Researcher: The target is the flagellar basal body P-ring formation protein FlgA from Rhodobacterales: MQRLVLLCLAAFLAAPPARAGTVVPARPIRGQSILTAGDLTLSDADTPGALSSIEEAVGKEAKVTLYTGRPILVNQIGEPALVERNQLVRMTYADGRLSITAEGRALDRAGVGEEVRVMNLTSRQVVTGQVTPRGGVMVAR

The starting nanobody, numbered sequentially along its chain, is: DVQLQESGGGLVQAGGSLRLSCAASGSISSFYLMGWWRQAPGKEREFVARINGGENTLLADSVKGRFTISIDSAENTLALQMNRLKPEDTAVYYCFAYDGTAYWGQGTQVTVSS

Structure prediction before any mutation:
């Protein structure tokens, strides 16, 4: 009886092999596309730097064209873009409890929390900030 | 757990109009991005329209000038107004929402007859 209980516990402690899979496109995915579960499948390959979870990939944006059956690298996907190139954005310069706002023009395409270069339309200077959840840009001072 | 439910699909003649709605179980203002994707039989799901932060819209080239995306804060819904419909617009239309996690609706069928 104790040997059968130990074997059952060992079986439950043995992690399923599905964690070792690598996410690959099931079909070609154009850059700037939002990934869906139907676009993705798992491969048995173990590629360093590759995505291993379809769930983590769904809803992300392909930063480059992704090719069927090739491992998707973590750096080839990102947050869905909230800011487009040449888009007018609200810039916020935060310093403790004070905030100053300005209008800027985005020079990059970027999603939430990603860095973006923005030209301040008043000063004409280019600064780097982070895209906020509301689609603005936070500039650290 | 966010639930998205599309409505407003149906059969319409070419040149006609439909308005799709997507109801969310949580506050729609909490999403960074919402939008519509569609999937025709035998084809991949494709982008139709999105709205960021409730203000900035982007439409696929194939629907520019015909479709309008909007948020109705009072109804807590995302809408897609579809005008001058073509047989090529026939597809299942999916609502999408994103707040760091992706949410998809079940889809609503739109059929455009010639």
């Amino acid at each position: 009886m104790q040997r059968l209980v130990l074997l059952c516990l060992a079986a439950f402690l043995a992690a399923p092999p599905a964690r070792a899979g690598t996410v690959v496109p099931a079909r070609p995915i154009r850059g700037q596309s939002i990934l869906t579960a139907g676009d993705l499948t798992l491969s048995d390959a173990d590629t360093p730097g590759a995505l291993s979870s379809i769930e983590e990939a769904v809803g992300k944006e392909a930063k480059v064209t992704l090719y069927t059956g090739r491992p998707i690298l973590v750096n080839q996907i990102g947050e869905p873009a909230l800011v487009e190139r040449n888009q007018l954005v609200r810039m916020t310069y935060a310093d403790g409890r004070l905030s100053i706002t300005a209008e800027g023009r985005a020079l990059d395409r970027a999603g939430v929390g990603e860095e973006v270069r923005v030209m301040n339309l008043t000063s004409r200077q280019v600064v780097t900030g982070q895209v906020t959840p509301r689609g603005g840009v936070m500039v650290a001072r | 757990d966010v639930q998205l439910q599309e409505s407003g699909g149906g059969l319409v003649q070419a040149g006609g109009s439909l308005r799709l709605s997507c109801a969310a179980s949580g506050s729609i203002s909490s999403f960074y991005l919402m939008g519509w994707w569609r999937q025709a039989p035998g084809k991949e799901r494709e982008f139709v329209a999105r709205i960021n932060g409730g203000e900035n819209t982007l439409l696929a080239d194939s629907v520019k000038g015909r479709f309008t995306i909007s948020i109705d804060s009072a109804e807590n819904t995302l809408a897609l107004q579809m005008n001058r419909l073509k047989p090529e617009d026939t597809a299942v239309y999916y609502c999408f929402a994103y707040d760091g996690t992706a949410y998809w609706g079940q889809g609503t069928q739109v059929t455009v007859s010639s």

Modeller: Every structure and outcome here is computed, and none rests on a binding measurement.

Researcher: What does p.Asn52Leu do in the binder's CDR2?

Modeller: It is predicted to impair binding, so the starting design stays. Leucine still touches target Leu82 but cannot make asparagine's hydrogen bond to that residue's backbone, which probably explains the loss.

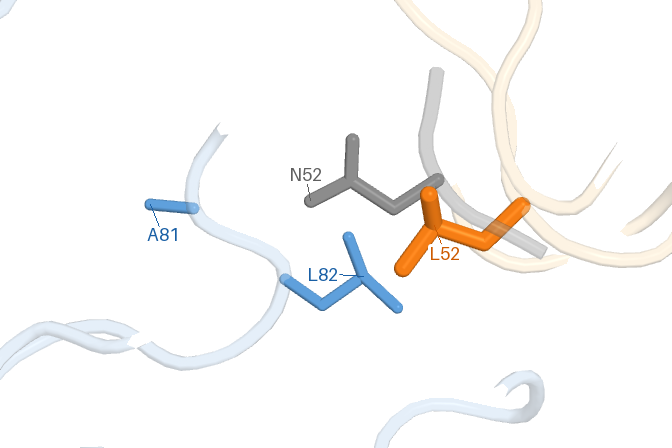
The p.Asn52Leu change beside target Ala81 and Leu82, with the old side chain gray, the new one orange and target residues blue. These views use one predicted model apiece and draw its polar contacts as dashes; the text goes by what most predictions agree on, which may be fewer bonds.

Researcher: What about p.Gly54Asp + p.Leu58Phe, both in CDR2?

Modeller: Predicted affinity is higher, and this becomes the running best. Where glycine has no stable contact, Asp54 meets target Arg134 through a salt bridge and a backbone hydrogen bond. Phe58 rests against target Glu84, which leucine only grazes, while binder Asn52 loses its hydrogen bond. This step alone cannot apportion the credit.

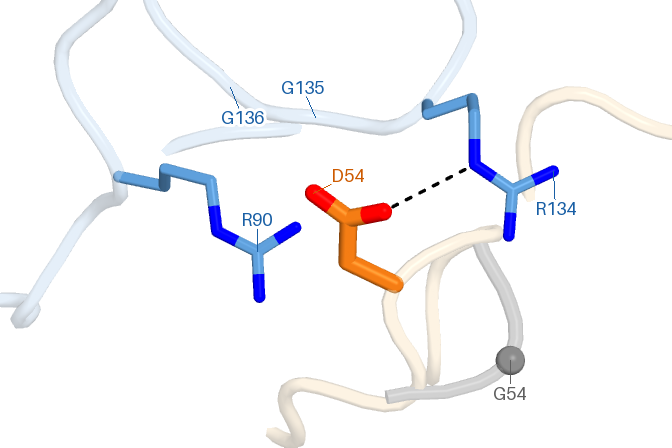
The p.Gly54Asp change near target Arg90, Arg134, Gly135 and Gly136, with the old binder overlaid on the new pose.

Researcher: And p.Asn52His + p.Asp54Gly in that loop?

Modeller: The pair is predicted to be strongly deleterious. His52 hydrogen-bonds to the backbones of target Leu82 and Arg134, but Asp54's hold on Arg134 disappears, as does binder Gly53's bond to it. Either change could be responsible.

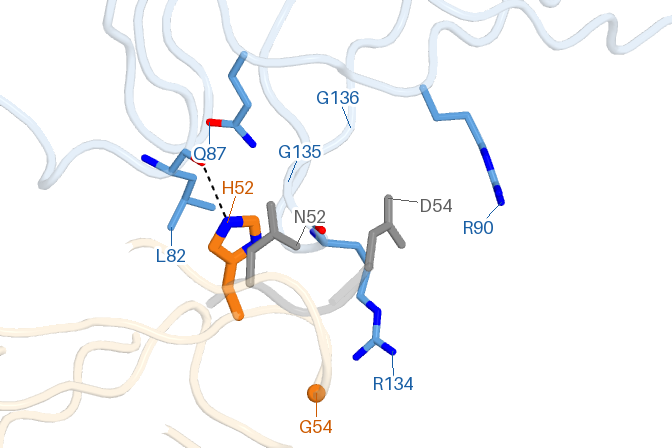
The changes p.Asn52His + p.Asp54Gly among target Leu82, Gln87, Arg90 and Arg134.

Researcher: How does p.Asn52Gln fare alone?

Modeller: Predicted affinity is much lower. Glutamine reaches the backbone of target Leu82, yet binder Gly53 and Asp54 lose their backbone bonds to target Arg134. The extra methylene seems to push the loop out of place.

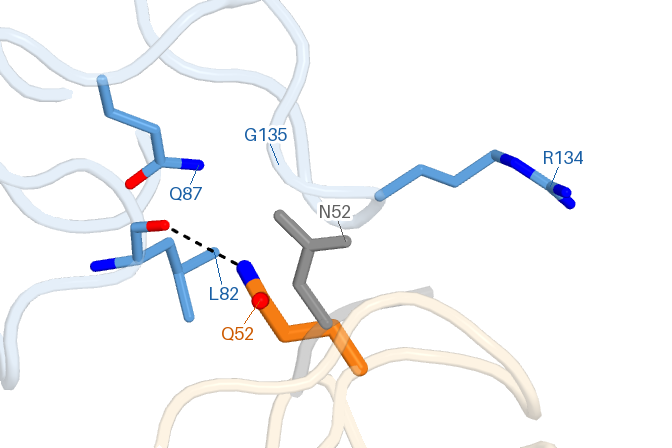
The p.Asn52Gln change with target Leu82, Gln87, Arg134 and Gly135.

Researcher: In CDR3, what follows from p.Tyr98Arg?

Modeller: It is predicted to impair binding severely. Tyr98 hydrogen-bonds to target Lys60 and Glu79 and lies against Glu79 and Pro80. The arginine variant has no reliably modelled complex, so losing the ring and placing positive charge near Lys60 are only possible causes.

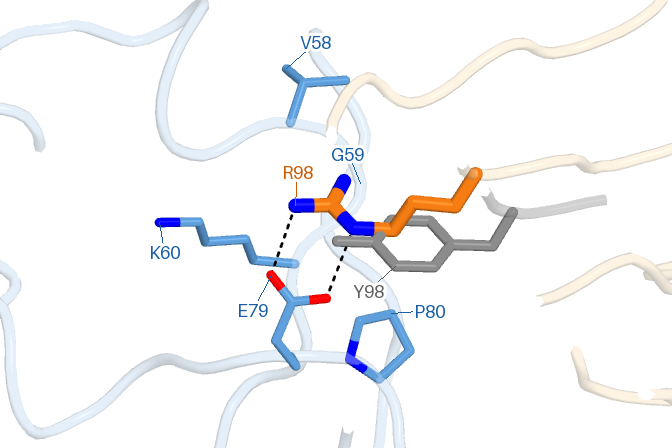
The p.Tyr98Arg change near target Lys60, Glu79 and Pro80.

Researcher: Does p.Phe58Val in CDR2 matter?

Modeller: It is predicted to be neutral, and Phe58 stays. Valine only brushes target Glu84 and Gln87, while binder Asn52 and Gly53 gain bonds to the target backbone. The ring looks dispensable, suggesting that Asp54 supplies most of the earlier gain.

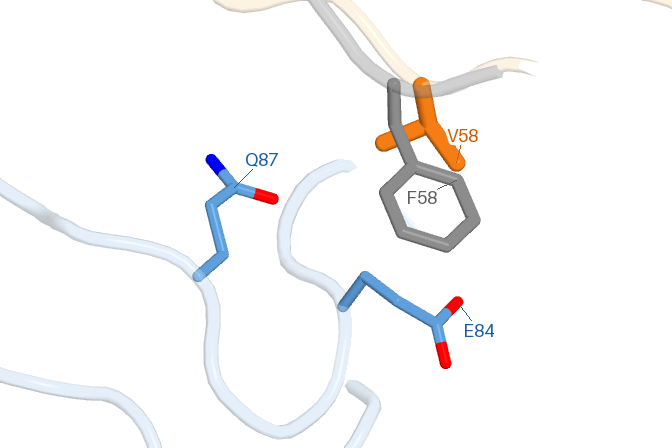
The p.Phe58Val change beside target Glu84 and Gln87.

Researcher: What of p.Leu33Thr + p.Tyr98Ser, in CDR1 and CDR3?

Modeller: Predicted affinity is far lower, with no trustworthy placement of the binder. In the running best, Leu33 covers target Pro80 and Leu82, and Tyr98 also meets Pro80. Small polar replacements plausibly leave this patch uncovered, though their effects cannot be separated.

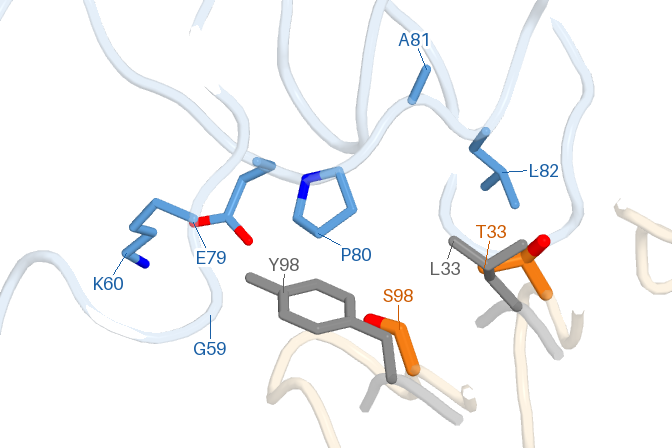
The changes p.Leu33Thr + p.Tyr98Ser with target Lys60, Glu79, Pro80 and Leu82.

Researcher: What does p.Arg50Lys do in CDR2?

Modeller: It is predicted to improve binding and joins the running best. Like arginine, lysine bonds to the backbone of target Ala81, forms a salt bridge with Glu84 and sits near the positive Arg109. It now nestles against Glu84 instead of Ala81, and binder Asn52 and Gly53 gain bonds to the backbones of target Leu82 and Arg134. The slimmer cation may let the loop settle.

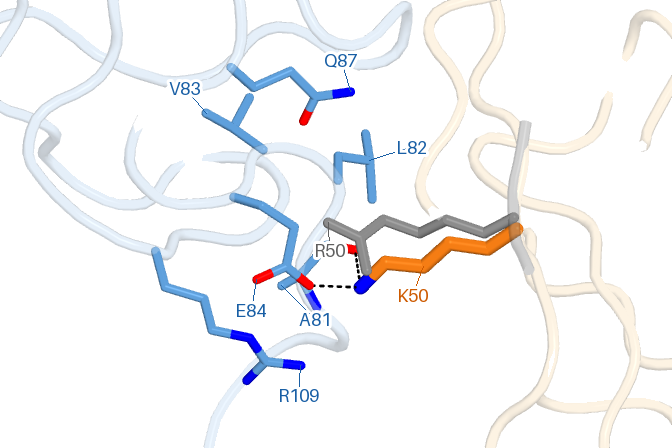
The p.Arg50Lys change among target Ala81, Leu82, Glu84 and Arg109.

Researcher: And p.Thr57Ser, further along CDR2?

Modeller: Predicted affinity is essentially unchanged, so Thr57 remains. Either residue bonds to target Gln87 through its own backbone, which presumably makes threonine's methyl group unimportant.

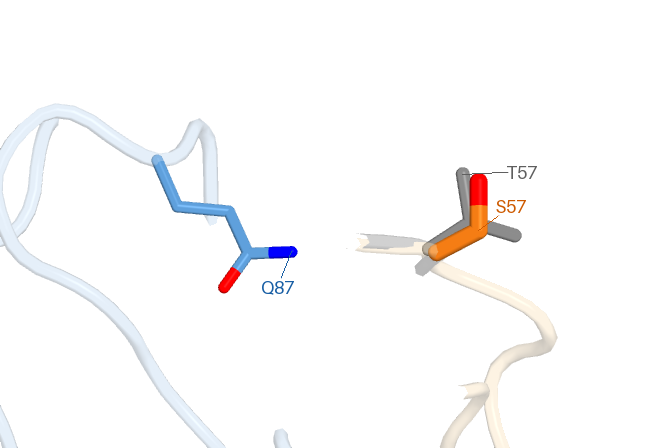
The p.Thr57Ser change beside target Gln87.

Researcher: How about p.Asp54Gly + p.Ala102Ser, in CDR2 and CDR3?

Modeller: This step is predicted to be deleterious. Glycine gives up the salt bridges Asp54 now makes with target Arg90 and Arg134. Ser102 keeps alanine's contact with target Gly59 and adds a bond to its backbone, but binder Tyr98 loses its bond to target Lys60. The missing charge is a likely cause, though serine may contribute.

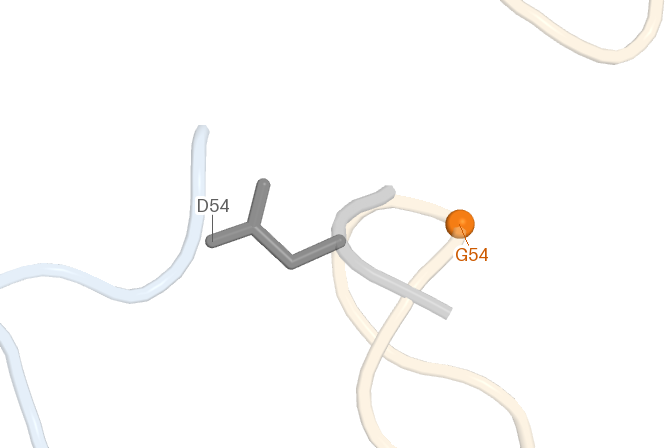
The p.Asp54Gly change, with the old binder overlaid on the new pose and no target residue close enough to draw.

Researcher: What comes of p.Tyr32Phe + p.Thr57Ala, in CDR1 and CDR2?

Modeller: Together they are predicted to be neutral, and neither is kept. Phe32 covers target Leu82, Val112 and Pro133 just as tyrosine does, and Ala57 retains the backbone bond to target Gln87. Neither hydroxyl appears necessary.

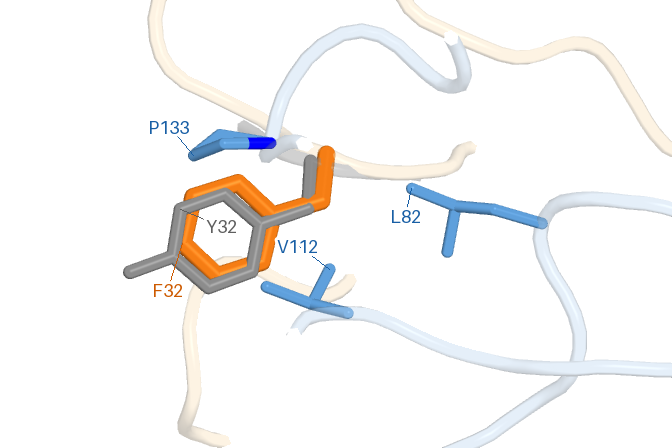
The p.Tyr32Phe change with target Leu82, Val112 and Pro133.

Researcher: And p.Tyr32Ala + p.Phe58Val, in the same loops?

Modeller: Predicted affinity is lower. Ala32 touches target Leu82 but no longer reaches Val112 or Pro133, and binder Asp54 loses its salt bridge to target Arg90. Val58 still contacts target Glu84 and is neutral alone in an earlier step, so the missing ring at 32 is the likelier cause.

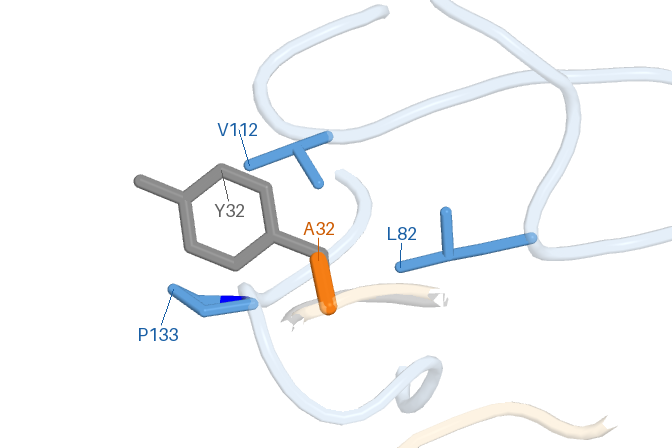
The p.Tyr32Ala change with target Leu82, Val112 and Pro133.

Researcher: What about p.Tyr32Leu + p.Asn52His?

Modeller: That combination is predicted to impair binding greatly. Of tyrosine's partners, Leu32 keeps only target Pro133. His52 preserves the bond to target Leu82, but binder Gly53 lets go of target Arg134, and Asp54 of target Arg90. This fits crowding at 52, without isolating it.

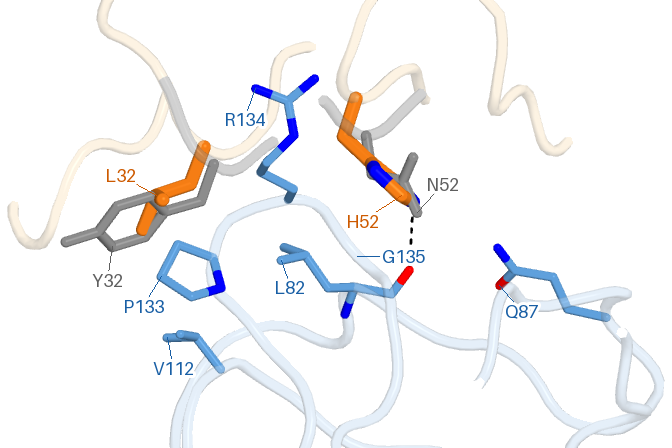
The changes p.Tyr32Leu + p.Asn52His among target Leu82, Val112, Pro133 and Arg134.

Researcher: How does p.Leu33Tyr fare in CDR1?

Modeller: Predicted affinity is much lower. Tyrosine touches target Pro80 as well as leucine's partner Leu82, but binder Tyr32 loses its contact with Leu82, and Asn52 its bond there. Asn52 bonds to target Arg134 instead, while binder Gly53 loses a bond to it. The larger ring apparently displaces its neighbours.

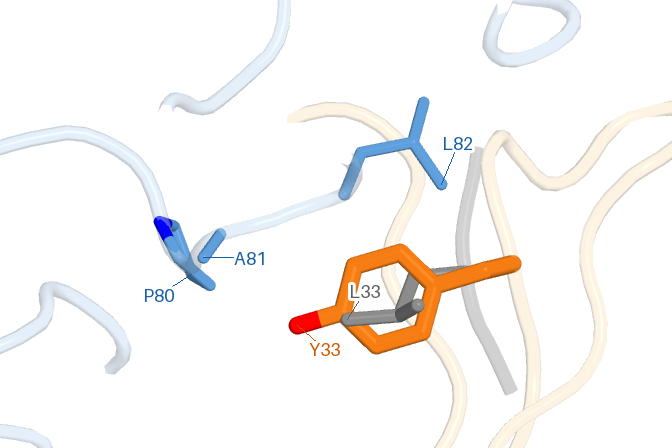
The p.Leu33Tyr change beside target Pro80, Ala81 and Leu82.

Researcher: What does p.Phe58Met + p.Tyr98Asn do across CDR2 and CDR3?

Modeller: It is predicted to be highly deleterious. Met58 maintains contact with target Glu84, but Asn98 only skims target Glu79 and Pro80 and lacks tyrosine's hydrogen bonds. CDR2 also loses bonds to the target backbone, and new framework contacts do not compensate. Since position 58 tolerates valine, losing Tyr98 probably dominates.

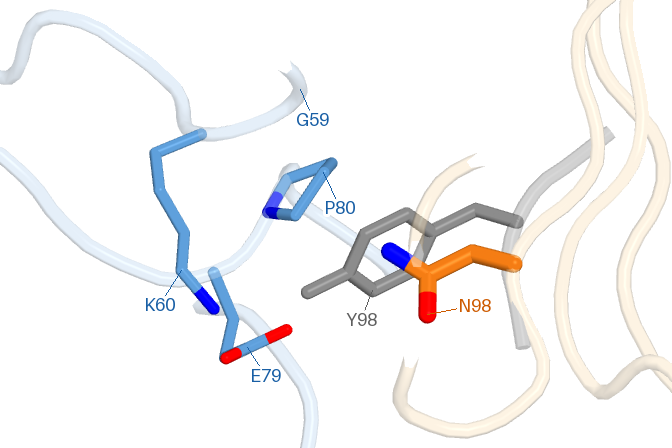
The p.Tyr98Asn change near target Gly59, Lys60, Glu79 and Pro80.

Researcher: And p.Ala102Arg in CDR3?

Modeller: Predicted affinity is far lower. Arginine stays against target Gly59, adding a bond to its backbone and a salt bridge to target Glu79. However, binder Tyr98 loses its bond to target Lys60 and its close fit against Glu79, and binder Phe96 leaves target Ile34. New framework contacts suggest that the bulk shifts the whole binder.

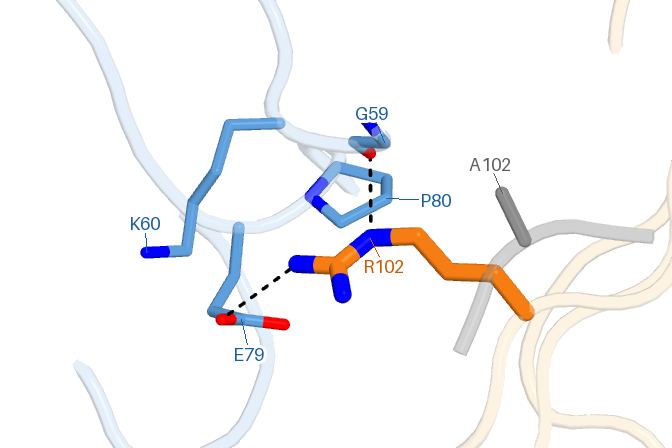
The p.Ala102Arg change near target Gly59, Lys60, Glu79 and Pro80.

Researcher: Which design is best overall?

Modeller: The one carrying p.Arg50Lys + p.Gly54Asp + p.Leu58Phe, with a confidently modelled interface and much higher predicted affinity than the start: DVQLQESGGGLVQAGGSLRLSCAASGSISSFYLMGWWRQAPGKEREFVAKINGDENTFLADSVKGRFTISIDSAENTLALQMNRLKPEDTAVYYCFAYDGTAYWGQGTQVTVSS

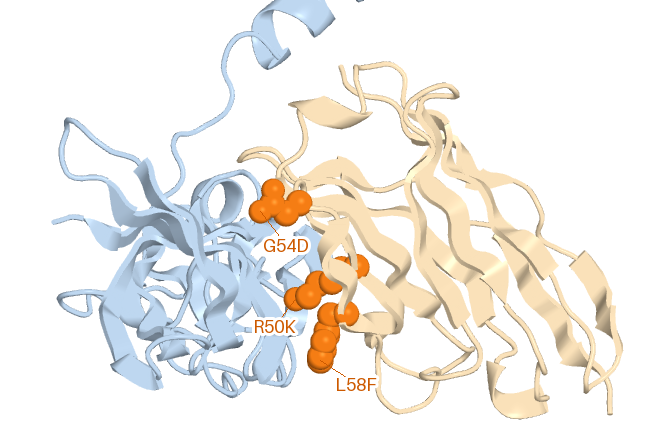
The final complex, with the target pale blue, the binder pale orange and the side chains that differ from the start as orange spheres.

Researcher: What does this target want from a binder?

Modeller: In CDR2, the predictions favor complementary charges: aspartate at 54 for target Arg90 and Arg134, and lysine over arginine at 50 for target Glu84. Asn52 and Gly53 hold that loop against the target. They also favor an aromatic ring at 32 across target Leu82, Val112 and Pro133, leucine at 33 against Leu82, tyrosine at 98 for target Lys60, Glu79 and Pro80, and a small alanine at 102 beside target Gly59. Binder Trp37, Phe96 and Trp104 meet target Ile34 but are untested, while positions 57 and 58 appear tolerant.

The predictions argue against replacing Asn52, Asp54 or Tyr98, removing the ring at 32, or adding bulk at 33 or 102. A new contact is a poor trade when it costs neighbouring residues theirs.